Interviewer: The target is the protein GrpE from the Microgenomates group, with this sequence: MRSNTKTDDEPEEKVNDEVKEVGEEYKEKYFRALADYQNLEKQTQSWKEEFVQYANLGLVEKLLEVLDDLEKAQEHIKDEGLQLVINKLKNTLRDESVGEVELEGKEYDPKEAEAVSTEAGEEDNIVTRVLQKGYSMKDKIIRPGKVIVSIKS

The starting minibinder is: SLKEIMIFIITYLIENPDLNDPEYIKGAKKMYKVVKDYNSNGDEELDRLLERLEKILKEAEQQ

Predicted structure:
């Protein structure tokens, strides 16, 4: 049986160019898929890190109450051992990016503090006393302070 | 770490009891609850410290 020779004799260079072109297309799809996977993995890792920090927030909030109590006790006890505990707790909180919000003498900001009362002062809306310290974690307020705010009579 | 500071504080409270000071009792009870709630997975070192602090607090209540 003599079939009509269907020539697949595209020039050898042209056939090689088609194979290269198809191979390069598969390479490009592979690298796009790899990049997409790597972006998703990076996003997933970012979400995991944020979730872990949020899970610690409840513990941090409770430890801030402990810190308040220890500092109050130290005003009377004045014990060197207790001061070491207070300093260690403050340093540990700082390592977790927890810092005290500066409130005294500044203009009252309801995002940073709760005004529990007012008193007469030279200017309106100035924090005159800090009854409970405020704290931030990574620049977010995690506990507003409790303050007394001035009213110009 | 947060675990390490909890061990440090609770150890201080155990080693420096002041059963006649209401602020000590209040602080110790608060710290007990903080550590107990944290220790849901039953860390043995924390459990031993919790048991020691609980004994101190129970003795204070009986006075």
């Amino acid at each position: 049986m003599r079939s009509n020779t269907k020539t697949d004799d595209e020039p050898e260079e042209k056939v090689n160019d088609e194979v290269k072109e198809v191979g390069e297309e598969y390479k490009e799809k592979y690298f796009r898929a790899l990049a997409d996977y790597q972006n998703l993995e990076k996003q997933t890792q970012s979400w995991k890190e944020e979730f872990v920090q949020y899970a610690n927030l409840g513990l941090v909030e409770k430890l801030l109450e402990v810190l308040d109590d220890l500092e109050k006790a130290q005003e009377h006890i004045k014990d060197e051992g207790l001061q070491l505990v207070i300093n260690k707790l403050k340093n540990t909180l700082r390592d977790e990016s927890v810092g005290e919000v500066e409130l005294e003498g500044k203009e009252y900001d309801p995002k940073e503090a709760e005004a529990v009362s007012t008193e007469a002062g030279e200017e309106d809306n100035i924090v005159t006393r800090v009854l409970q310290k405020g704290y931030s974690m990574k620049d977010k307020i995690i506990r507003p302070g409790k303050v007394i705010v001035s009213i110009k009579s | 770490s947060l675990k390490e500071i909890m061990i440090f504080i609770i150890t201080y409270l155990i080693e420096n009891p002041d059963l006649n000071d209401p602020e000590y009792i209040k602080g110790a009870k608060k710290m007990y609850k903080v550590v107990k709630d944290y220790n849901s997975n039953g860390d043995e070192e924390l459990d031993r410290l919790l048991e020691r602090l609980e004994k101190i607090l129970k003795e204070a209540e009986q006075q």

Designer: All structures here, and all judgments of whether binding rises, falls or holds, are computed rather than measured.

Interviewer: What does L2->M/M6->L/Y12->V do in the binder's first helix?

Designer: Computed binding goes down sharply. In the starting design, L2 rests against target N56, L59 and E96, and M6 also touches L59. Binder Y12 covers target G81, L82 and V85 and hydrogen-bonds to D79. The variant has no reliable placement. Valine probably cannot cover the same surface as a ring, but any of the three mutations could contribute.

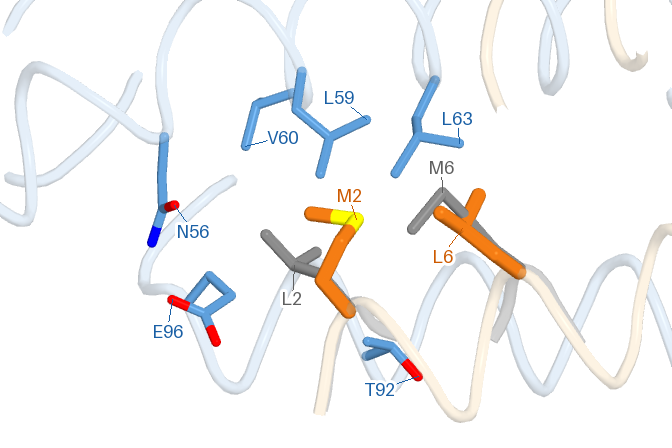
L2->M and M6->L are shown near target N56, L59 and E96, with old side chains gray, new ones orange and target residues blue. Dashes in these pictures mark polar contacts in a single prediction; the text follows the consensus of the predictions, so the two can differ.

Interviewer: How about I5->E/I14->V, in the same helix?

Designer: It sends computed binding far down. Binder I5 lies against target K88, L89 and T92, while I14 has no stable contact. Glutamate brings a charge to a partly polar, partly greasy patch, and valine might alter the binder's own packing. Without a trustworthy model of the complex, I can't separate these effects.

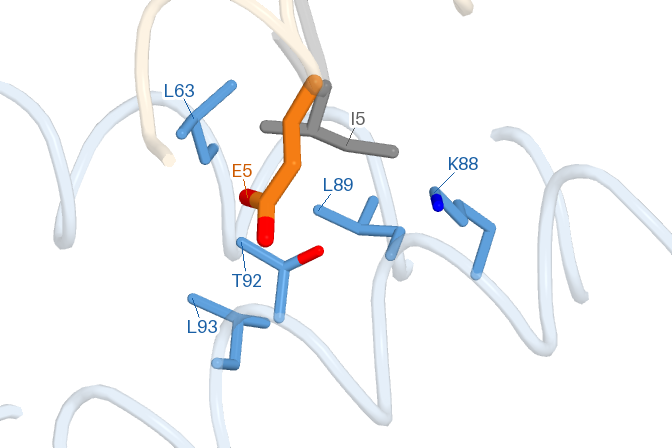
I5->E is shown beside target K88, L89 and T92.

Interviewer: And I5->D/I9->N/M31->F, which extends to the second helix?

Designer: Computed binding goes down a long way. Besides replacing I5, this changes binder I9, which touches target L89, and binder M31, which touches target V66. The new contacts are uncertain. Two short polar side chains may cover the target's leucine poorly, and phenylalanine may not fit where flexible methionine does.

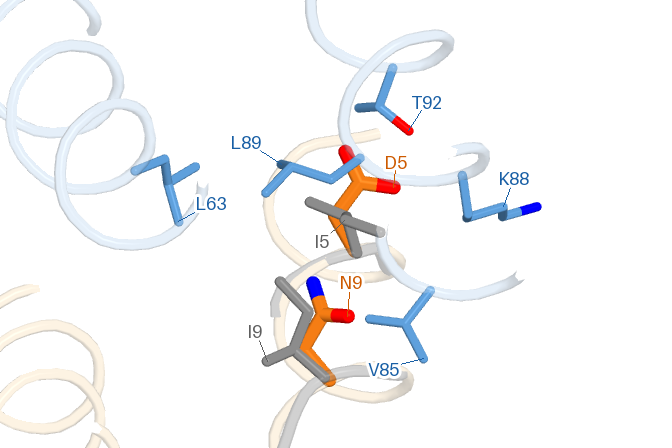
I5->D and I9->N appear with target V85, K88, L89 and T92.

Interviewer: What happens with V34->F/Y38->P, further along the second helix?

Designer: Computed binding goes down steeply. Binder V34 and Y38 originally meet target K62 and L59, respectively, and the variant finds no convincing position. Proline lacks the backbone hydrogen that a helix uses for bonding, so it may distort this segment. The bulky phenylalanine could also crowd the interface.

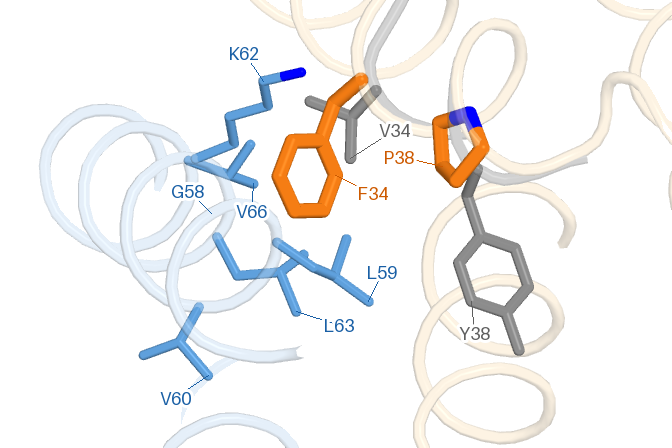
V34->F and Y38->P are drawn near target L59, K62 and L63.

Interviewer: What about K26->H/D37->I, also in that helix?

Designer: That takes computed binding far down too. Binder D37 forms a salt bridge with target K62, and binder K26 just grazes target D69. Isoleucine cannot make that bridge, and histidine is mostly uncharged. Weaker charge pairing is plausible, though the predicted complex is too uncertain to show it.

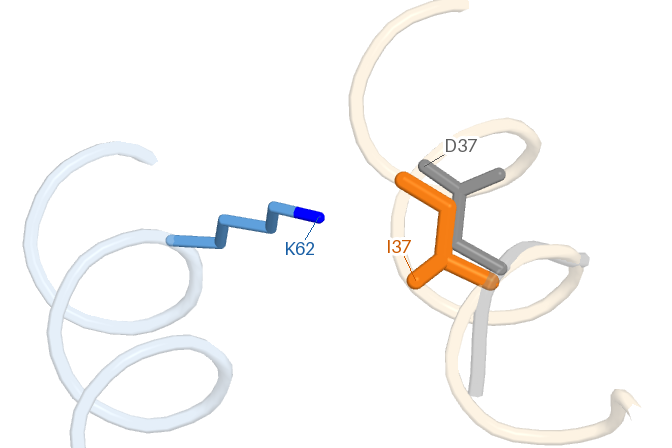
D37->I is shown with target K62.

Interviewer: How does I5->V/K30->E fare?

Designer: Computed binding goes down heavily, leaving no dependable arrangement. Binder K30 lies along target E65 and V66 and makes a salt bridge with D69. Glutamate there would face two acidic residues, so I suspect repulsion. Valine at binder position 5 also offers less surface for packing.

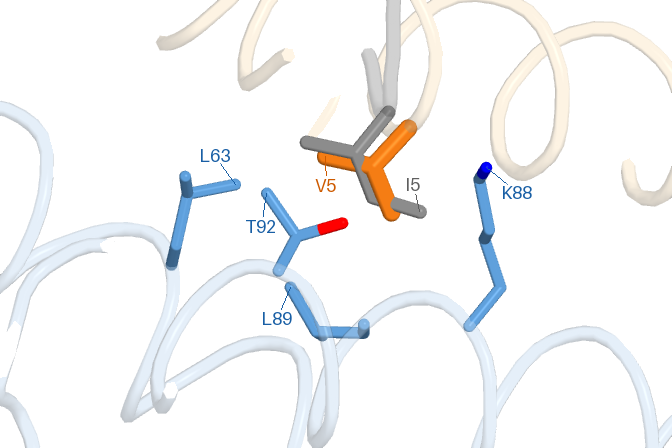
I5->V appears beside target K88, L89 and T92.

Interviewer: And I5->K/V34->M?

Designer: Computed binding goes down by a wide margin. The original side chains each touch a target lysine, I5 at K88 and V34 at K62. The new lysine could be repelled by target K88, and methionine may fit less neatly than valine, but neither can be placed with confidence.

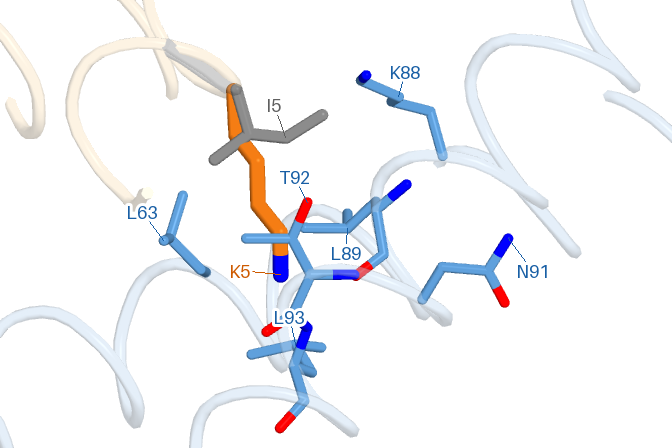
I5->K is drawn among target K88, L89 and T92.

Interviewer: What comes of M6->A/G27->I, one in each of the first two helices?

Designer: Computed binding goes up, making this the best design so far. Binder G27 has no lasting contact, whereas I27 reaches target D69 and L70. Binder K26 also gains a salt bridge with D69, while A6 gives up methionine's contact with target L59. Isoleucine probably fills unused space and steadies the helix better than glycine, though its effect isn't isolated. Both mutations carry forward.

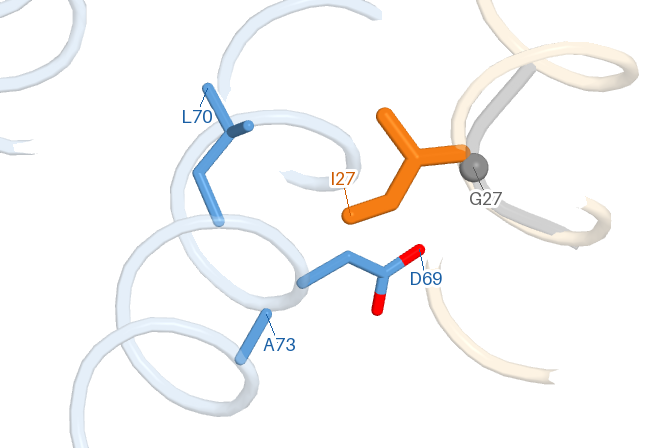
G27->I is shown near target D69, L70 and A73.

Interviewer: On that design, what does F8->L/I27->V/Y38->D do?

Designer: It brings computed binding down. Binder F8 touches target V85 and K88, but L8 keeps only K88. Binder D38 only brushes target L59, where tyrosine sat, and binder I9 loses target L89. V27 retains isoleucine's partners. The smaller side chains seem to thin out the packing.

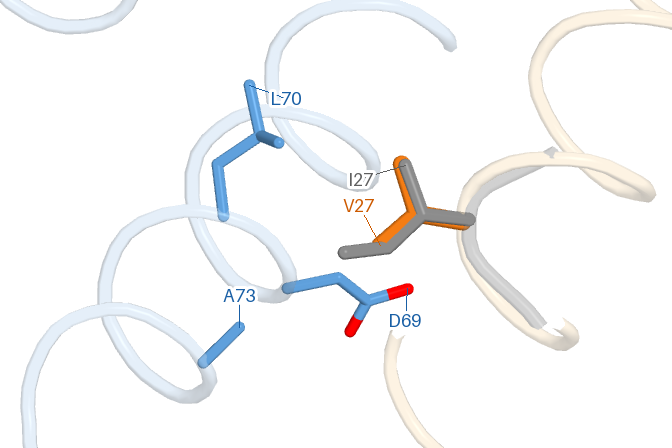
I27->V appears with target D69, L70 and A73.

Interviewer: What about K26->E/K30->W?

Designer: Computed binding goes down drastically. In the best design so far, both binder lysines form salt bridges with target D69. The variant has no credible bound structure, but it removes both positive charges and adds a negative one, which likely suits this acidic patch poorly.

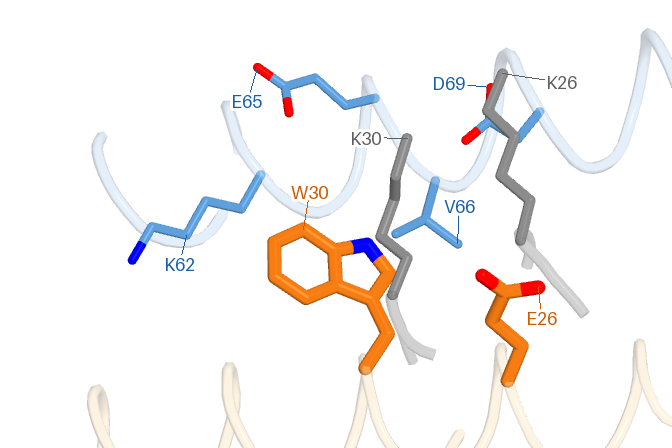
K26->E and K30->W are drawn near target E65, V66 and D69.

Interviewer: How does Y12->N/E23->Y/M31->D turn out?

Designer: Computed binding goes far down, and the binder's position becomes unclear. Binder Y12 covers target G81, L82 and V85, and binder M31 meets target L63 and V66. Small polar replacements probably match those hydrophobic surfaces badly. Binder E23, in the second helix, only skims the target beforehand, so its role is hard to judge.

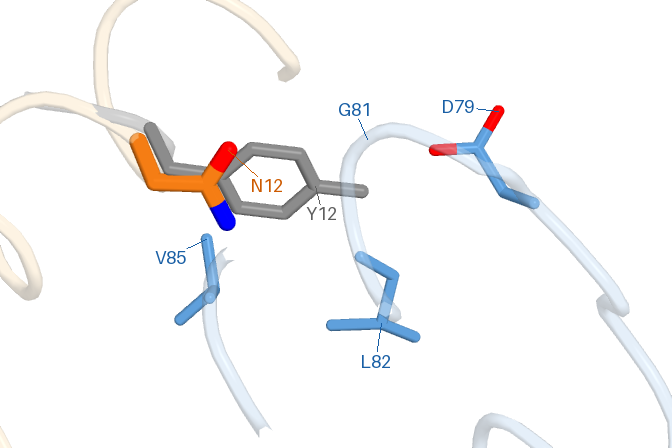
Y12->N is shown beside target D79, G81, L82 and V85.

Interviewer: And K30->I/D37->T?

Designer: This pair drives computed binding down sharply. Binder D37 has no persistent contact in the best design so far, whereas K30 pairs with target D69. That makes the loss of lysine the likelier cause, although there is no reliable structure to confirm it.

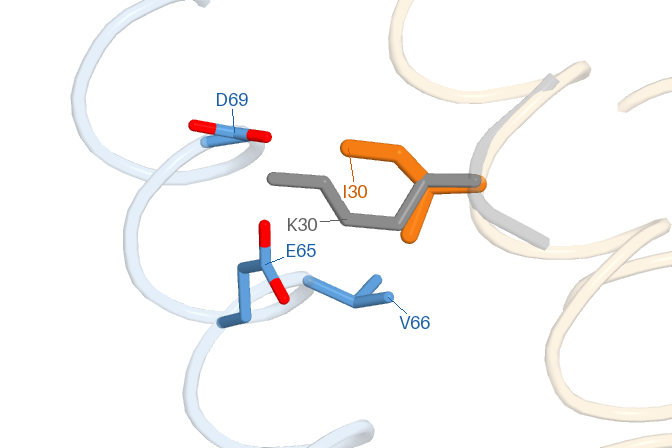
K30->I appears near target E65, V66 and D69.

Interviewer: What follows from L2->A/M31->L?

Designer: Computed binding goes down greatly, with no clear docking position. Alanine is probably too short to replace binder L2 against target N56, L59 and E96. Leucine at binder position 31 stays hydrophobic, but its branching may fit target L63 and V66 less well than methionine's straight chain.

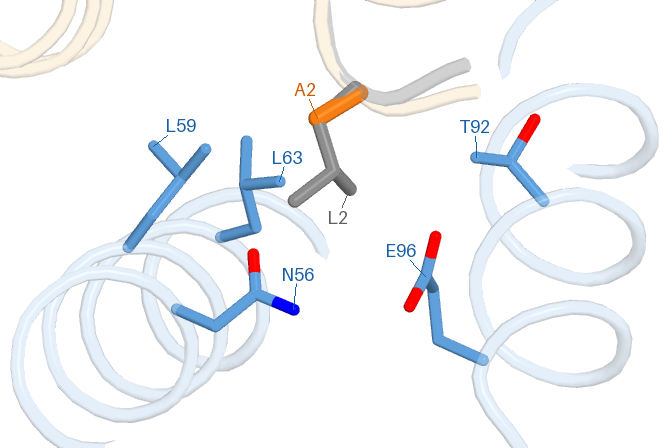
L2->A is drawn with target N56, L59 and E96.

Interviewer: How about F8->M/K30->L/D37->E?

Designer: Here computed binding goes down. Binder M8 keeps the ring's partners, target V85 and K88, and binder E37 gains a salt bridge with target K62. However, L30 trades the bridge to target D69 for contact with E65 and V66, and binder L2 loses target E96. The new bridge apparently doesn't make up for the other changes.

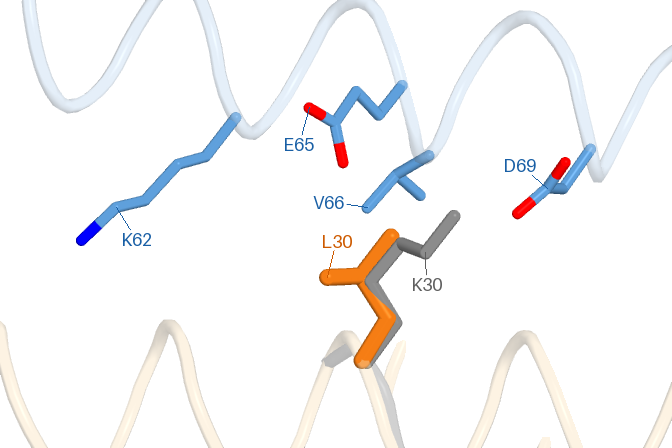
K30->L is shown alongside target E65, V66 and D69.

Interviewer: What does V34->I/Y38->S do?

Designer: Computed binding goes up, and both mutations join the best design so far. Binder I34 rests on target K62 as valine did, S38 gives up the contact with target L59, and binder E23 now settles against target K72. Isoleucine may cover the lysine's hydrocarbon stem better, or removing tyrosine may let the helix shift. The contacts don't decide between these.

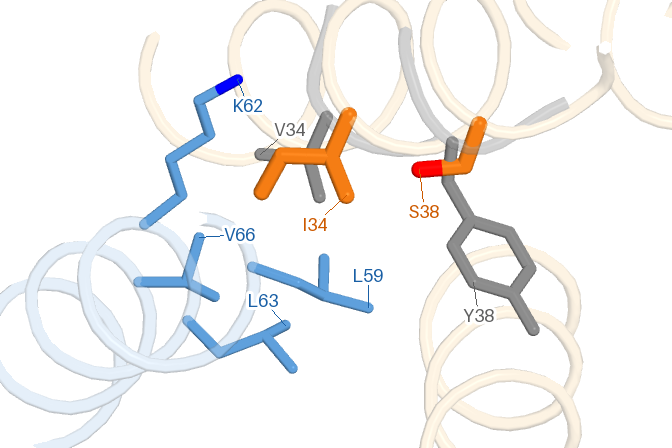
V34->I and Y38->S appear near target L59, K62 and L63.

Interviewer: From there, what about I5->Y/I27->R/I34->Y?

Designer: Computed binding goes down severely. All three binder isoleucines lie against the target: I5 at K88, L89 and T92, I27 at D69 and L70, and I34 at K62. The variant's placement is unresolved. Larger side chains may crowd these sites, even though arginine could in principle pair with target D69.

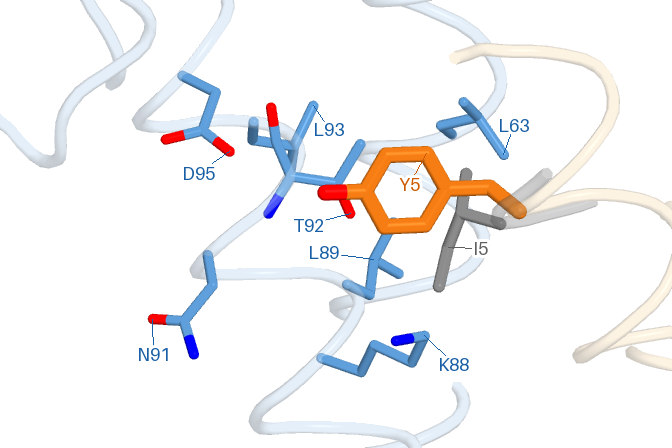
I5->Y is drawn beside target K88, L89 and T92.

Interviewer: And Y12->F/E23->S/K26->R?

Designer: Computed binding stays about level, so these mutations aren't kept. Binder F12 covers target G81, L82 and V85 just as tyrosine does, and R26 preserves the salt bridge to target D69. Binder S23 keeps target A73 and loses K72, but also removes a negative charge near D69. Unless effects cancel, the ring at 12 and the positive charge at 26 seem to matter more than the exact residues.

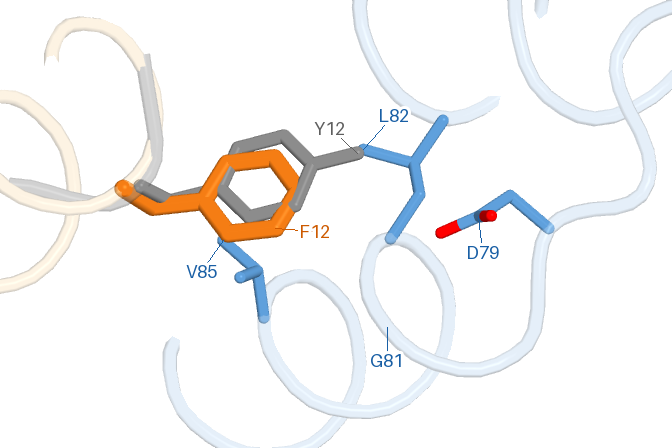
Y12->F is shown with target G81, L82 and V85.

Interviewer: What happens with K3->M/I5->E/E44->P?

Designer: With these, computed binding goes up, and all three enter the best design so far. Binder E5 keeps isoleucine's contacts with target K88, L89 and T92. It adds a salt bridge to K88 and hydrogen bonds to T92 and the backbone of L89. Binder M3 now grazes target L59, while position 44, in the third helix, makes no stable contact either way.

Interviewer: How does that square with I5->E/I14->V?

Designer: Both the accompanying mutations and the underlying design differ. I14->V may be the problem there, or glutamate may need the changes adopted since. Its polar contacts are an appealing explanation here, but no variant tests it alone.

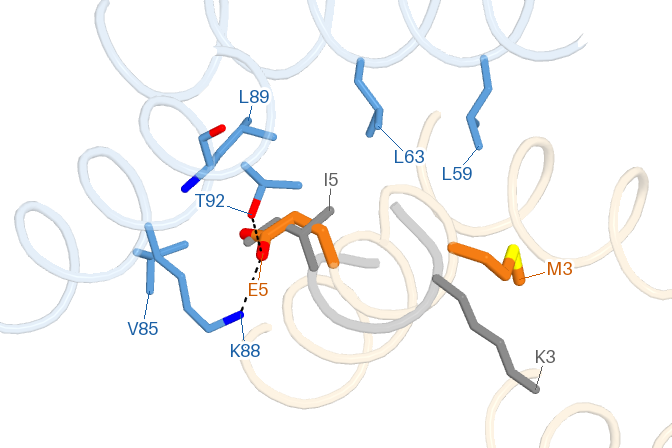
I5->E and K3->M appear with target L59, K88, L89 and T92.

Interviewer: How does L2->M/E5->M/I9->Y fare?

Designer: Computed binding goes down steeply, and no trustworthy complex emerges. Beforehand, binder L2 nestles among target N56, L59, V60, L63 and E96, and binder I9 touches target L89. Methionine cannot reproduce the salt bridge of binder E5, and the other replacements may have the wrong shape or size for their sites.

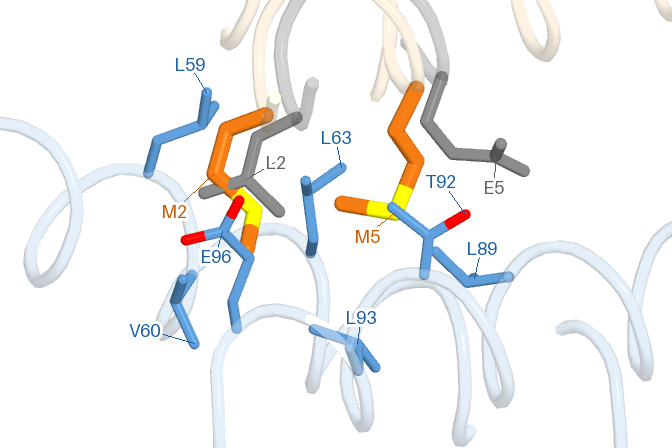
L2->M and E5->M are drawn near target L59, L63, L89 and T92.

Interviewer: Which design is best overall?

Designer: The one carrying K3->M/I5->E/M6->A/G27->I/V34->I/Y38->S/E44->P. Its computed binding is far above the starting design's, and its interface is predicted with confidence. Its sequence is: SLMEEAIFIITYLIENPDLNDPEYIKIAKKMYKIVKDSNSNGDPELDRLLERLEKILKEAEQQ

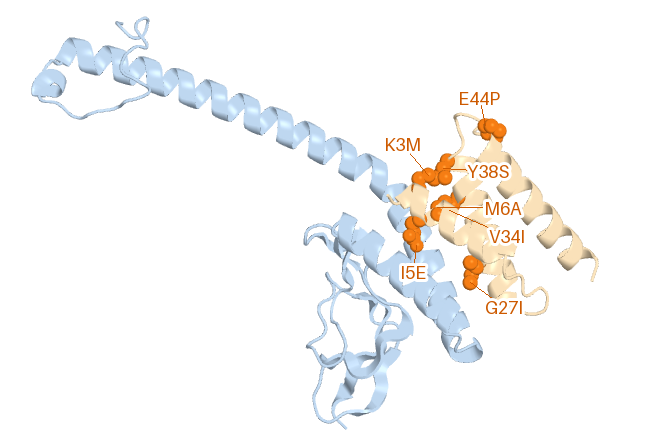
The whole final complex shows the target in pale blue and the binder in pale orange, with side chains that differ from the start as orange spheres.

Interviewer: What does this target want from a binder?

Designer: The predictions favor two helices that cover its hydrophobic surface and pair with the neighboring charges. On the binder's first helix, they favor leucine at 2 against target L59, V60 and L63, phenylalanine at 8 against target V85 and K88, isoleucine at 9 against target L89, and an aromatic ring at 12 over target L82 and V85. Position 5 takes isoleucine or, in the final setting, glutamate, which both packs and bonds with target K88 and T92.

On the second helix, they favor positive side chains at 26 and 30 around target D69. Isoleucine at 27 reaches target L70, methionine at 31 covers target L63 and V66, and isoleucine at 34 meets target K62. Binder E23 pairs with target K72 in the final model, though it appears replaceable, and positions 6 and 38 can be small.

Since the mutations all come in groups, these preferences are inferences. The predictions argue against removing the binder's positive charge at 30, losing the rings at 8 and 12, shrinking 2, putting short polar residues at 9 or 31, crowding 27 or 34 with bulky side chains, and placing proline at 38.